The target is a TPM domain-containing protein from Prosthecochloris sp. ZM_2.

Target sequence: MLFEVVRKLCSRFAGTYIERKNDEANGHSAQGNETFGRVNDEAGVLSVLENEQITKLIEKYESETSHQLCVITVRNLGGESIETYSLRVASKLGLGLKGIDNGILIVVAPNDRKARIELGQGFEDYISSSRAQEIMDTQMIPAFKQQEYAAGIERGLTLLMSDGRAFIVRR

Starting minibinder sequence: QEKKPGWYYLAASSKAWSLARKILEAVEESGGKLSEEELEEAEKELQKVLKESEEEDERRYRELAQ

Every structure and every effect on binding described here is computed rather than measured.

Swap p.Ala42Asn and p.Glu43Tyr into the starting binder, which serves as the template, and it is predicted to bind much as before. In the binder's second helix, Tyr43 settles against target Phe3, which the glutamate only grazed, while Asn42 loses alanine's faint touch on target Val6. The aromatic pairing seems to add little, and neither edit is kept.

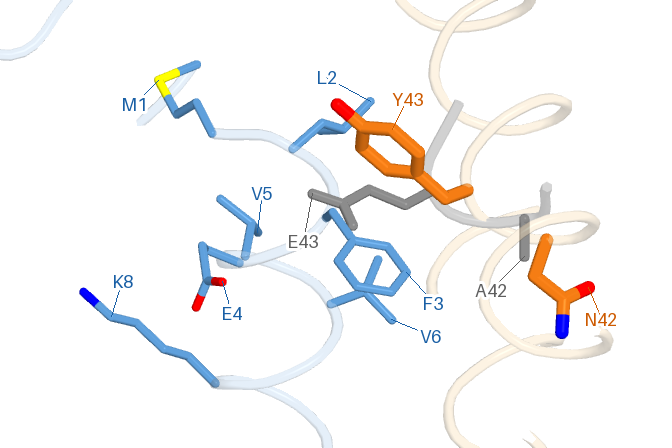
Edits p.Glu43Tyr and p.Ala42Asn near target Phe3 and Val6, with old side chains gray, new ones orange and target residues blue. The close-ups each come from a single predicted structure, whose polar contacts are dashed; only those that persist from model to model count as bonds in the text.

The edits p.Glu25Trp and p.Glu37Met probably leave modelled binding about as tight as the template's. In the binder's first helix, Trp25 rests on target Lys98 as the glutamate did, and position 37 makes no lasting contact with either side chain. Binder Arg21 trades its salt bridge to target Asp101 for contacts with target Gly94, so gains and losses may cancel. The template stays.

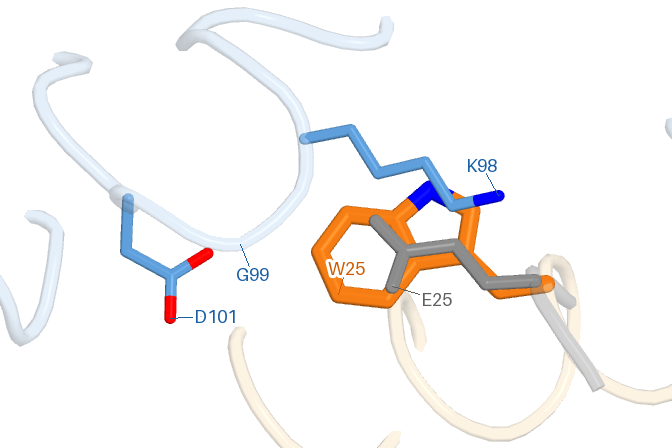
Edit p.Glu25Trp beside target Lys98, Gly99 and Asp101.

Introducing p.Ala11Leu and p.Glu38Pro is predicted to lower binding sharply, and the candidate is dropped. No reliable bound structure emerges. In the template, Ala11 lies in the binder's strand, against target Ala132, where leucine may be too bulky. Proline could also disturb the binder's second helix, so the cause remains open.

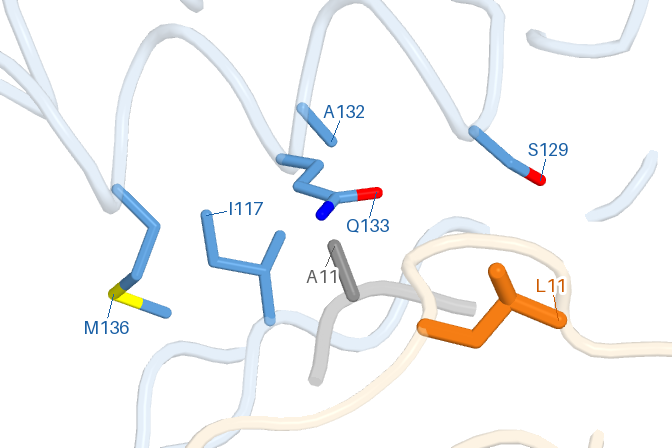
Edit p.Ala11Leu among target Ile117, Ala132, Gln133 and Met136.

Swapping in p.Ala16Pro and p.Leu50Val is expected to make a stronger binder. Near the start of the first helix, where proline is often tolerated, binder Pro16 packs against target Leu87, which alanine barely reached. Binder Val50 gives up the longer leucine's contact with that same residue. Covering this hydrophobic side chain from position 16 may be the better arrangement, though the edits are not tested apart. Both enter the template.

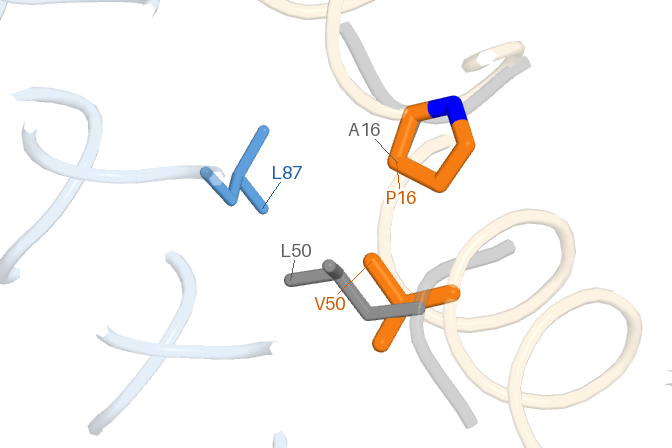
Edits p.Leu50Val and p.Ala16Pro around target Leu87.

Swap in p.Tyr9His, p.Arg21Lys and p.Leu39Lys, and predicted binding ends up weaker. Binder His9 keeps tyrosine's hydrogen bonds but no longer packs against target Gln133 and Asp137. Binder Lys21 preserves the salt bridge to target Asp101 but loses arginine's hydrogen bond to the backbone of target Gly96. Binder position 39 has no stable contact before or after. The thinner contacts plausibly explain the decline, and the template is unchanged.

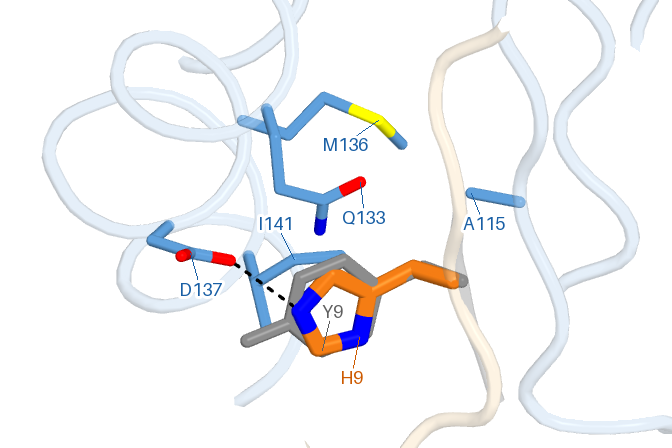
Edit p.Tyr9His with target Ala115, Gln133, Met136, Asp137 and Ile141.

Together, p.Leu39Lys and p.Ser53Asp probably leave the binder holding far less tightly, according to the prediction. Neither second-helix position has a steady target contact in the template, and the candidate cannot be placed on the target with confidence, so the contacts offer no explanation. The pair is set aside.

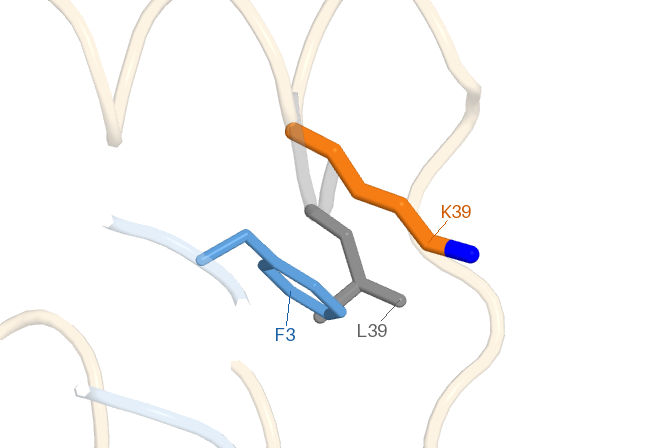
Edit p.Leu39Lys near target Phe3.

Introducing p.Ser13Ile and p.Glu43Asp raises predicted binding. At the end of the binder's strand, Ile13 keeps serine's backbone hydrogen bond to target Ser129 and adds packing against target Leu119, Gln121, Phe123 and Glu124. Binder Asp43, meanwhile, withdraws from target Phe3. A branched hydrophobic side chain filling space that serine left open is the likelier source of the gain. Both edits are carried forward.

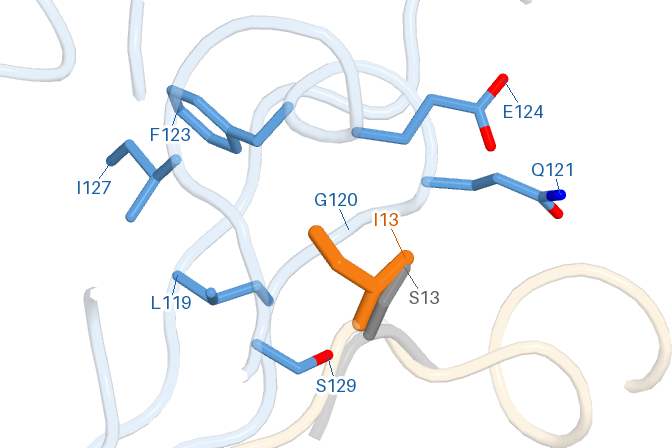
Edit p.Ser13Ile among target Leu119, Gln121, Phe123, Glu124 and Ser129.

Swapping in p.Lys4Glu, p.Leu10Gln and p.Ser53Asp yields a stronger predicted binder, and this candidate becomes the template. Binder Asp53 forms a salt bridge with target Arg116, where serine had no partner. Binder Gln10 retains the backbone pairing with target Ala115 and Ile117, and binder loop position 4 stays free. Elsewhere, binder Glu28 gains a salt bridge to target Lys98. Better charge matching may help, but Asp53 fared badly alongside Lys39, so its company appears to matter.

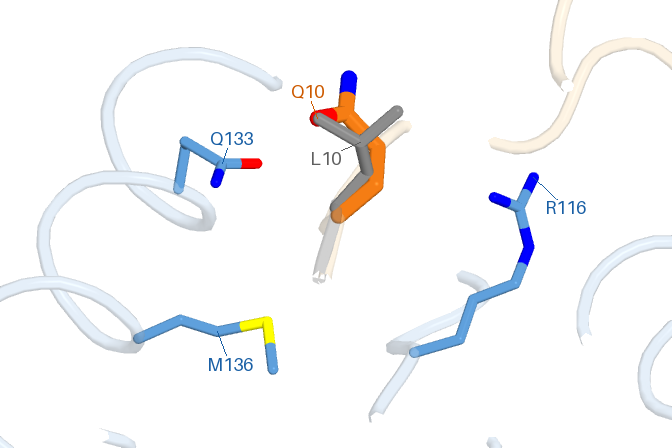
Edit p.Leu10Gln near target Arg116, Gln133 and Met136.

Swap in p.Gln10Met and p.Ala12Gly, and the binder comes out weaker in the prediction. Both strand positions keep their backbone hydrogen bonds, to target Ala115, Ile117 and Leu119, so the local contacts do not explain the loss. Glycine may make the strand too flexible, and the binder's second helix also loses packing on target Leu2, Cys10 and Leu87. Neither edit is retained.

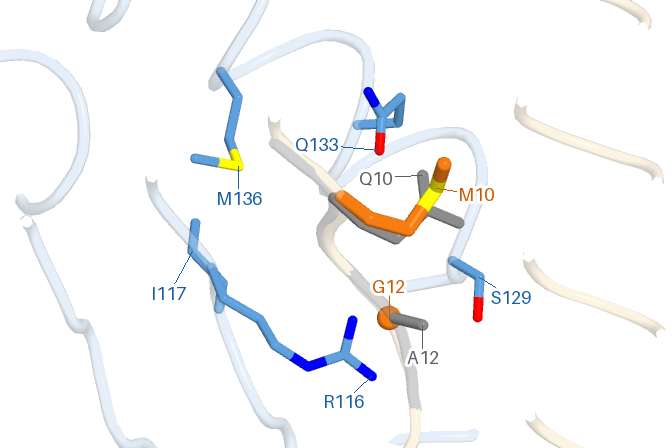
Edits p.Gln10Met and p.Ala12Gly with target Arg116, Ile117, Ser129 and Gln133.

With p.Ser14Asp and p.Glu28Met, modelled binding is probably much looser. The candidate has no trustworthy bound structure, but the template offers clues. Binder Ser14 hydrogen-bonds to target Glu118, so aspartate would bring negative charges together there. Methionine, being neutral, cannot replace the salt bridge from binder Glu28 to target Lys98. Either change could hurt, and both are discarded.

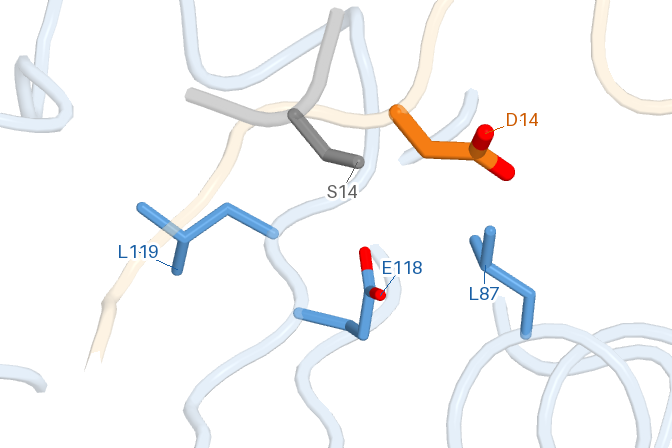
Edit p.Ser14Asp beside target Leu87, Glu118 and Leu119.

Introducing p.Glu4Leu and p.Leu46Phe is expected to lower binding greatly. Binder position 4 still has no steady partner. In the second helix, Leu46 lay against target Val6 and Leu87, whereas Phe46 meets target Arg12 and Phe13. The binder shifts, losing packing on target Cys10 and the salt bridge to target Lys98. This suggests that the ring does not fit leucine's space. The template stands.

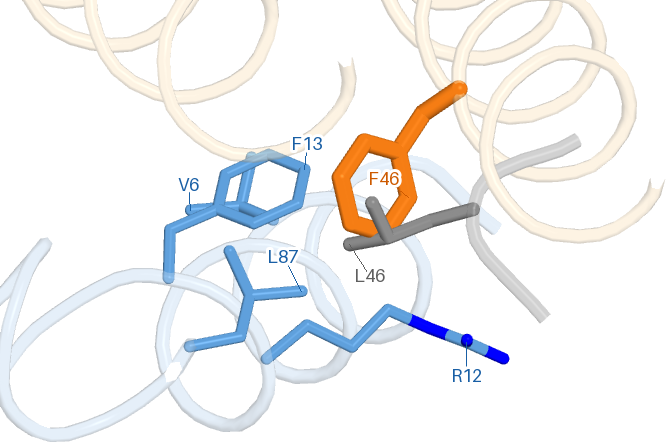
Edit p.Leu46Phe among target Val6, Arg12, Phe13 and Leu87.

Swapping in p.Leu24Glu and p.Asp57Ser leaves the binder with stronger computed binding. Binder Leu24 only brushed target Leu9, while Glu24 packs against it and forms a salt bridge with target Arg12. Binder Ser57 gives up aspartate's salt bridge to target Arg116, but turns a close approach of like charges with target Glu83 into a hydrogen bond. That trade may be affordable because binder Asp53 already pairs with the arginine. Both edits join the template.

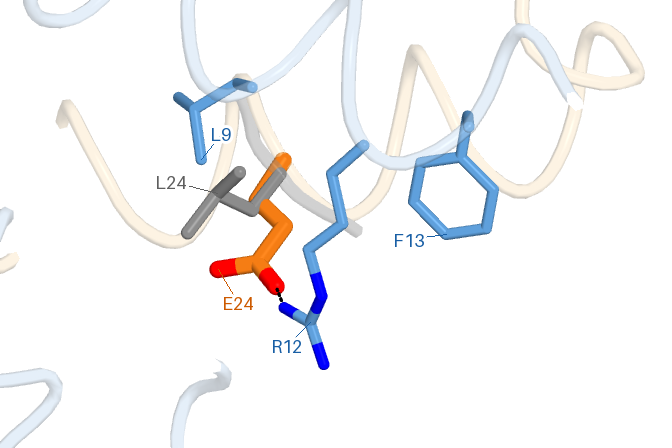
Edit p.Leu24Glu with target Leu9, Arg12 and Phe13.

Swap in p.Pro5Glu and p.Arg21Lys, and the candidate is predicted to bind much like the template. Binder loop position 5 only skims the target with either side chain. Binder Lys21 loses arginine's hydrogen bond to the backbone of target Leu95 but holds the salt bridge to target Asp101, suggesting that this hydrogen bond is dispensable here. The edits are not adopted.

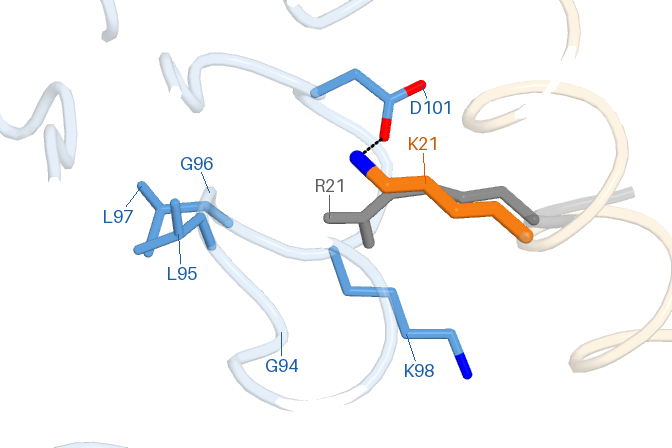
Edit p.Arg21Lys beside target Leu95, Gly96 and Asp101.

The pair p.Tyr8Lys and p.Gln10His probably loosens modelled binding. The strand's backbone pairing survives at both positions, but binder Lys8 loses tyrosine's packing on target Ile82 and Glu83, along with its hydrogen bond to the latter. Lysine forms no salt bridge with that glutamate in return, a reminder that nearby opposite charges need not pair. The missing ring is a plausible cause, and the template is kept.

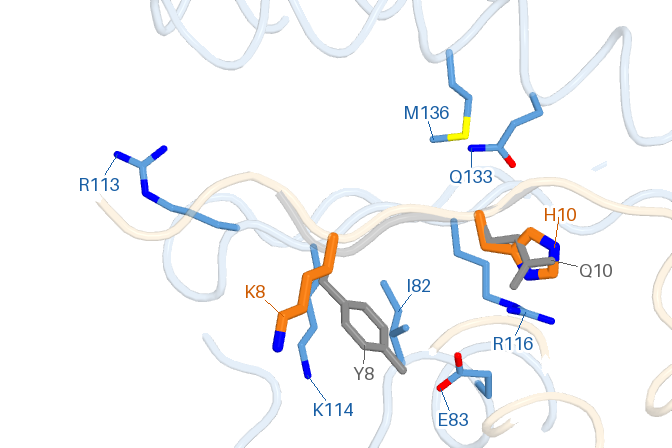
Edits p.Tyr8Lys and p.Gln10His near target Ile82, Glu83, Lys114 and Arg116.

Introducing p.Ala20Leu and p.Arg21Lys leaves predicted binding essentially intact. In the first helix, binder Leu20 packs on target Leu87, which alanine hardly touched. Binder Lys21 still lies against target Asp101, but without arginine's salt bridge or hydrogen bond. Extra hydrophobic contact may offset the polar losses. The template does not change.

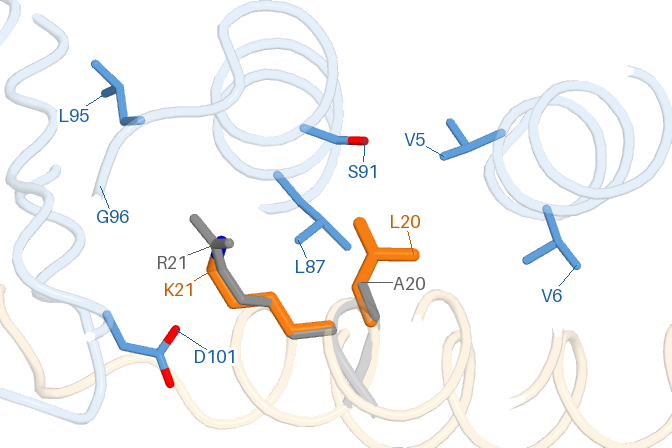
Edits p.Arg21Lys and p.Ala20Leu with target Leu87, Ser91, Leu95 and Asp101.

Swapping in p.Glu24Ile and p.Val50Tyr is expected to give a far weaker binder. Binder Ile24 still touches target Leu9 but cannot form the salt bridge to target Arg12. Binder Tyr50 adds hydrogen bonds to target Ser81 and Thr84, while binder Glu54 loses its hold on that serine and binder Asp53 loses packing on target Arg116. The lost charge pair, crowding by the ring, or both may outweigh the new bonds. The candidate is rejected.

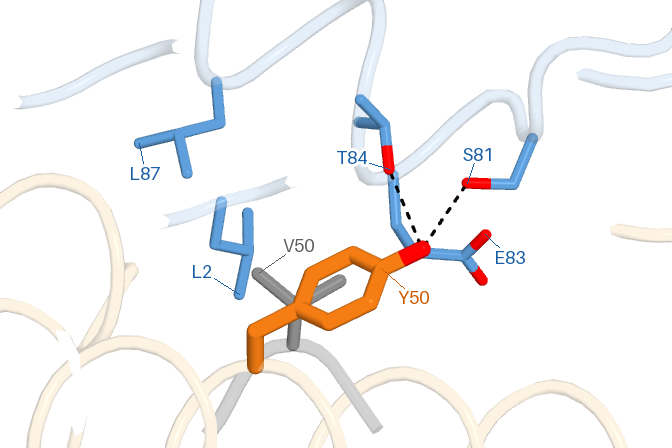
Edit p.Val50Tyr among target Leu2, Ser81, Glu83 and Thr84.

Swap in p.Lys33Phe and p.Leu34Val, and computed binding ends up about level with the template's. In the loop between the binder's helices, Phe33 finds no more of a partner than lysine did, and the shorter Val34 loses leucine's contact with target Cys10. That contact appears to matter little. Neither edit is carried forward.

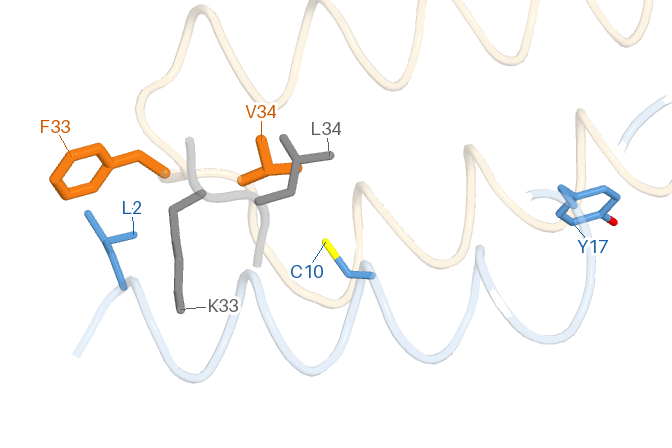
Edits p.Leu34Val and p.Lys33Phe near target Leu2, Cys10 and Tyr17.

With p.Trp7Ala and p.Ile13Lys, the prediction is that the binder probably holds far less tightly. No dependable complex is obtained. In the template, binder Trp7 sits in a pocket that includes target Val108, Ile141, Phe144 and Tyr149, which alanine would leave largely empty. Binder Lys13 would also bring a charge toward target Leu119 and Phe123. Both changes may contribute, and the template remains.

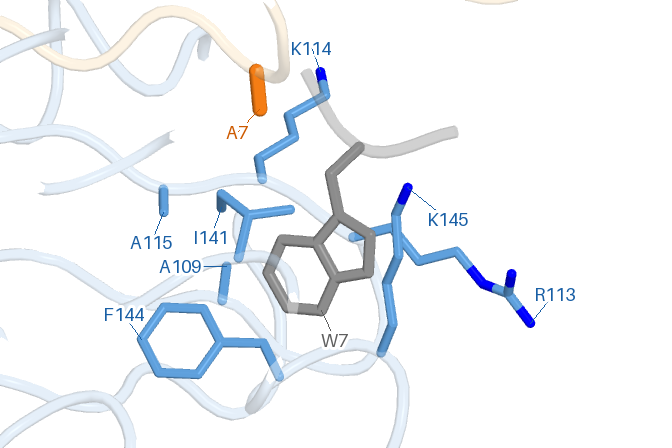
Edit p.Trp7Ala, laid onto the template's pose, with target Arg113, Ile141, Phe144 and Lys145.

Introducing p.Ile13Arg, p.Glu24Lys and p.Glu28Gln lowers predicted binding steeply. Binder Arg13 gains a hydrogen bond to the backbone of target Ile127 but loses isoleucine's packing on target Leu119 and Phe123. Binder Lys24 rests on target Phe13 with no salt bridge to target Arg12, and binder Gln28 lets go of target Lys98. Losing hydrophobic packing and charge pairs together probably accounts for the drop. None of these edits is kept.

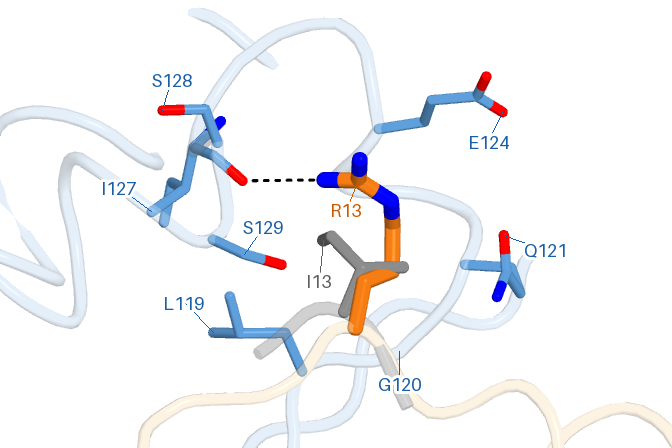
Edit p.Ile13Arg with target Leu119, Gln121, Glu124, Ile127 and Ser129.

The best design is the template that emerges when p.Leu24Glu and p.Asp57Ser join p.Lys4Glu, p.Leu10Gln, p.Ser13Ile, p.Ala16Pro, p.Glu43Asp, p.Leu50Val and p.Ser53Asp. It is predicted to bind far better than the starting binder, and its interface is modelled with confidence.

Final binder sequence: QEKEPGWYYQAAISKPWSLARKIEEAVEESGGKLSEEELEEADKELQKVVKEDEEESERRYRELAQ

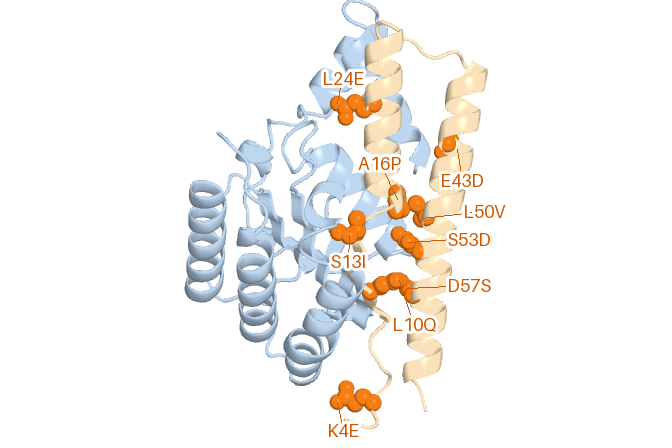
The whole final complex, with the target pale blue, the binder pale orange and side chains that differ from the start as orange spheres.

The predictions favor a binder whose residues 8 to 14 pair, backbone to backbone, with the target strand from Arg113 to Leu119. Aromatic side chains hold one end, with binder Trp7 in the pocket around target Phe144, Tyr8 against target Ile82 and Glu83, and Tyr9 against target Met136 and Asp137. At the other end, a hydrophobic Ile13 covers target Leu119 and Phe123. The favored binder keeps alanines at 11 and 12 and a small, neutral hydrogen-bonding residue at 14.

On the binder's helices, the best model places Pro16 on target Leu87 and the untested Trp17 against target Ala90, Leu95 and Leu119. Around them, the predictions favor matched charges: acids at binder positions 24, 28 and 53 for target Arg12, Lys98 and Arg116, a base at 21 for target Asp101, and a neutral polar residue at 57 beside target Glu83.

They disfavor removing the binder's rings at 7 or 8, adding bulk at 11, 46 or 50, and placing glycine at 12, a positive charge at 13 or 24, or a negative charge at 14. Because every candidate combines edits, each of these preferences is an inference from the modelled contacts and the shared outcomes.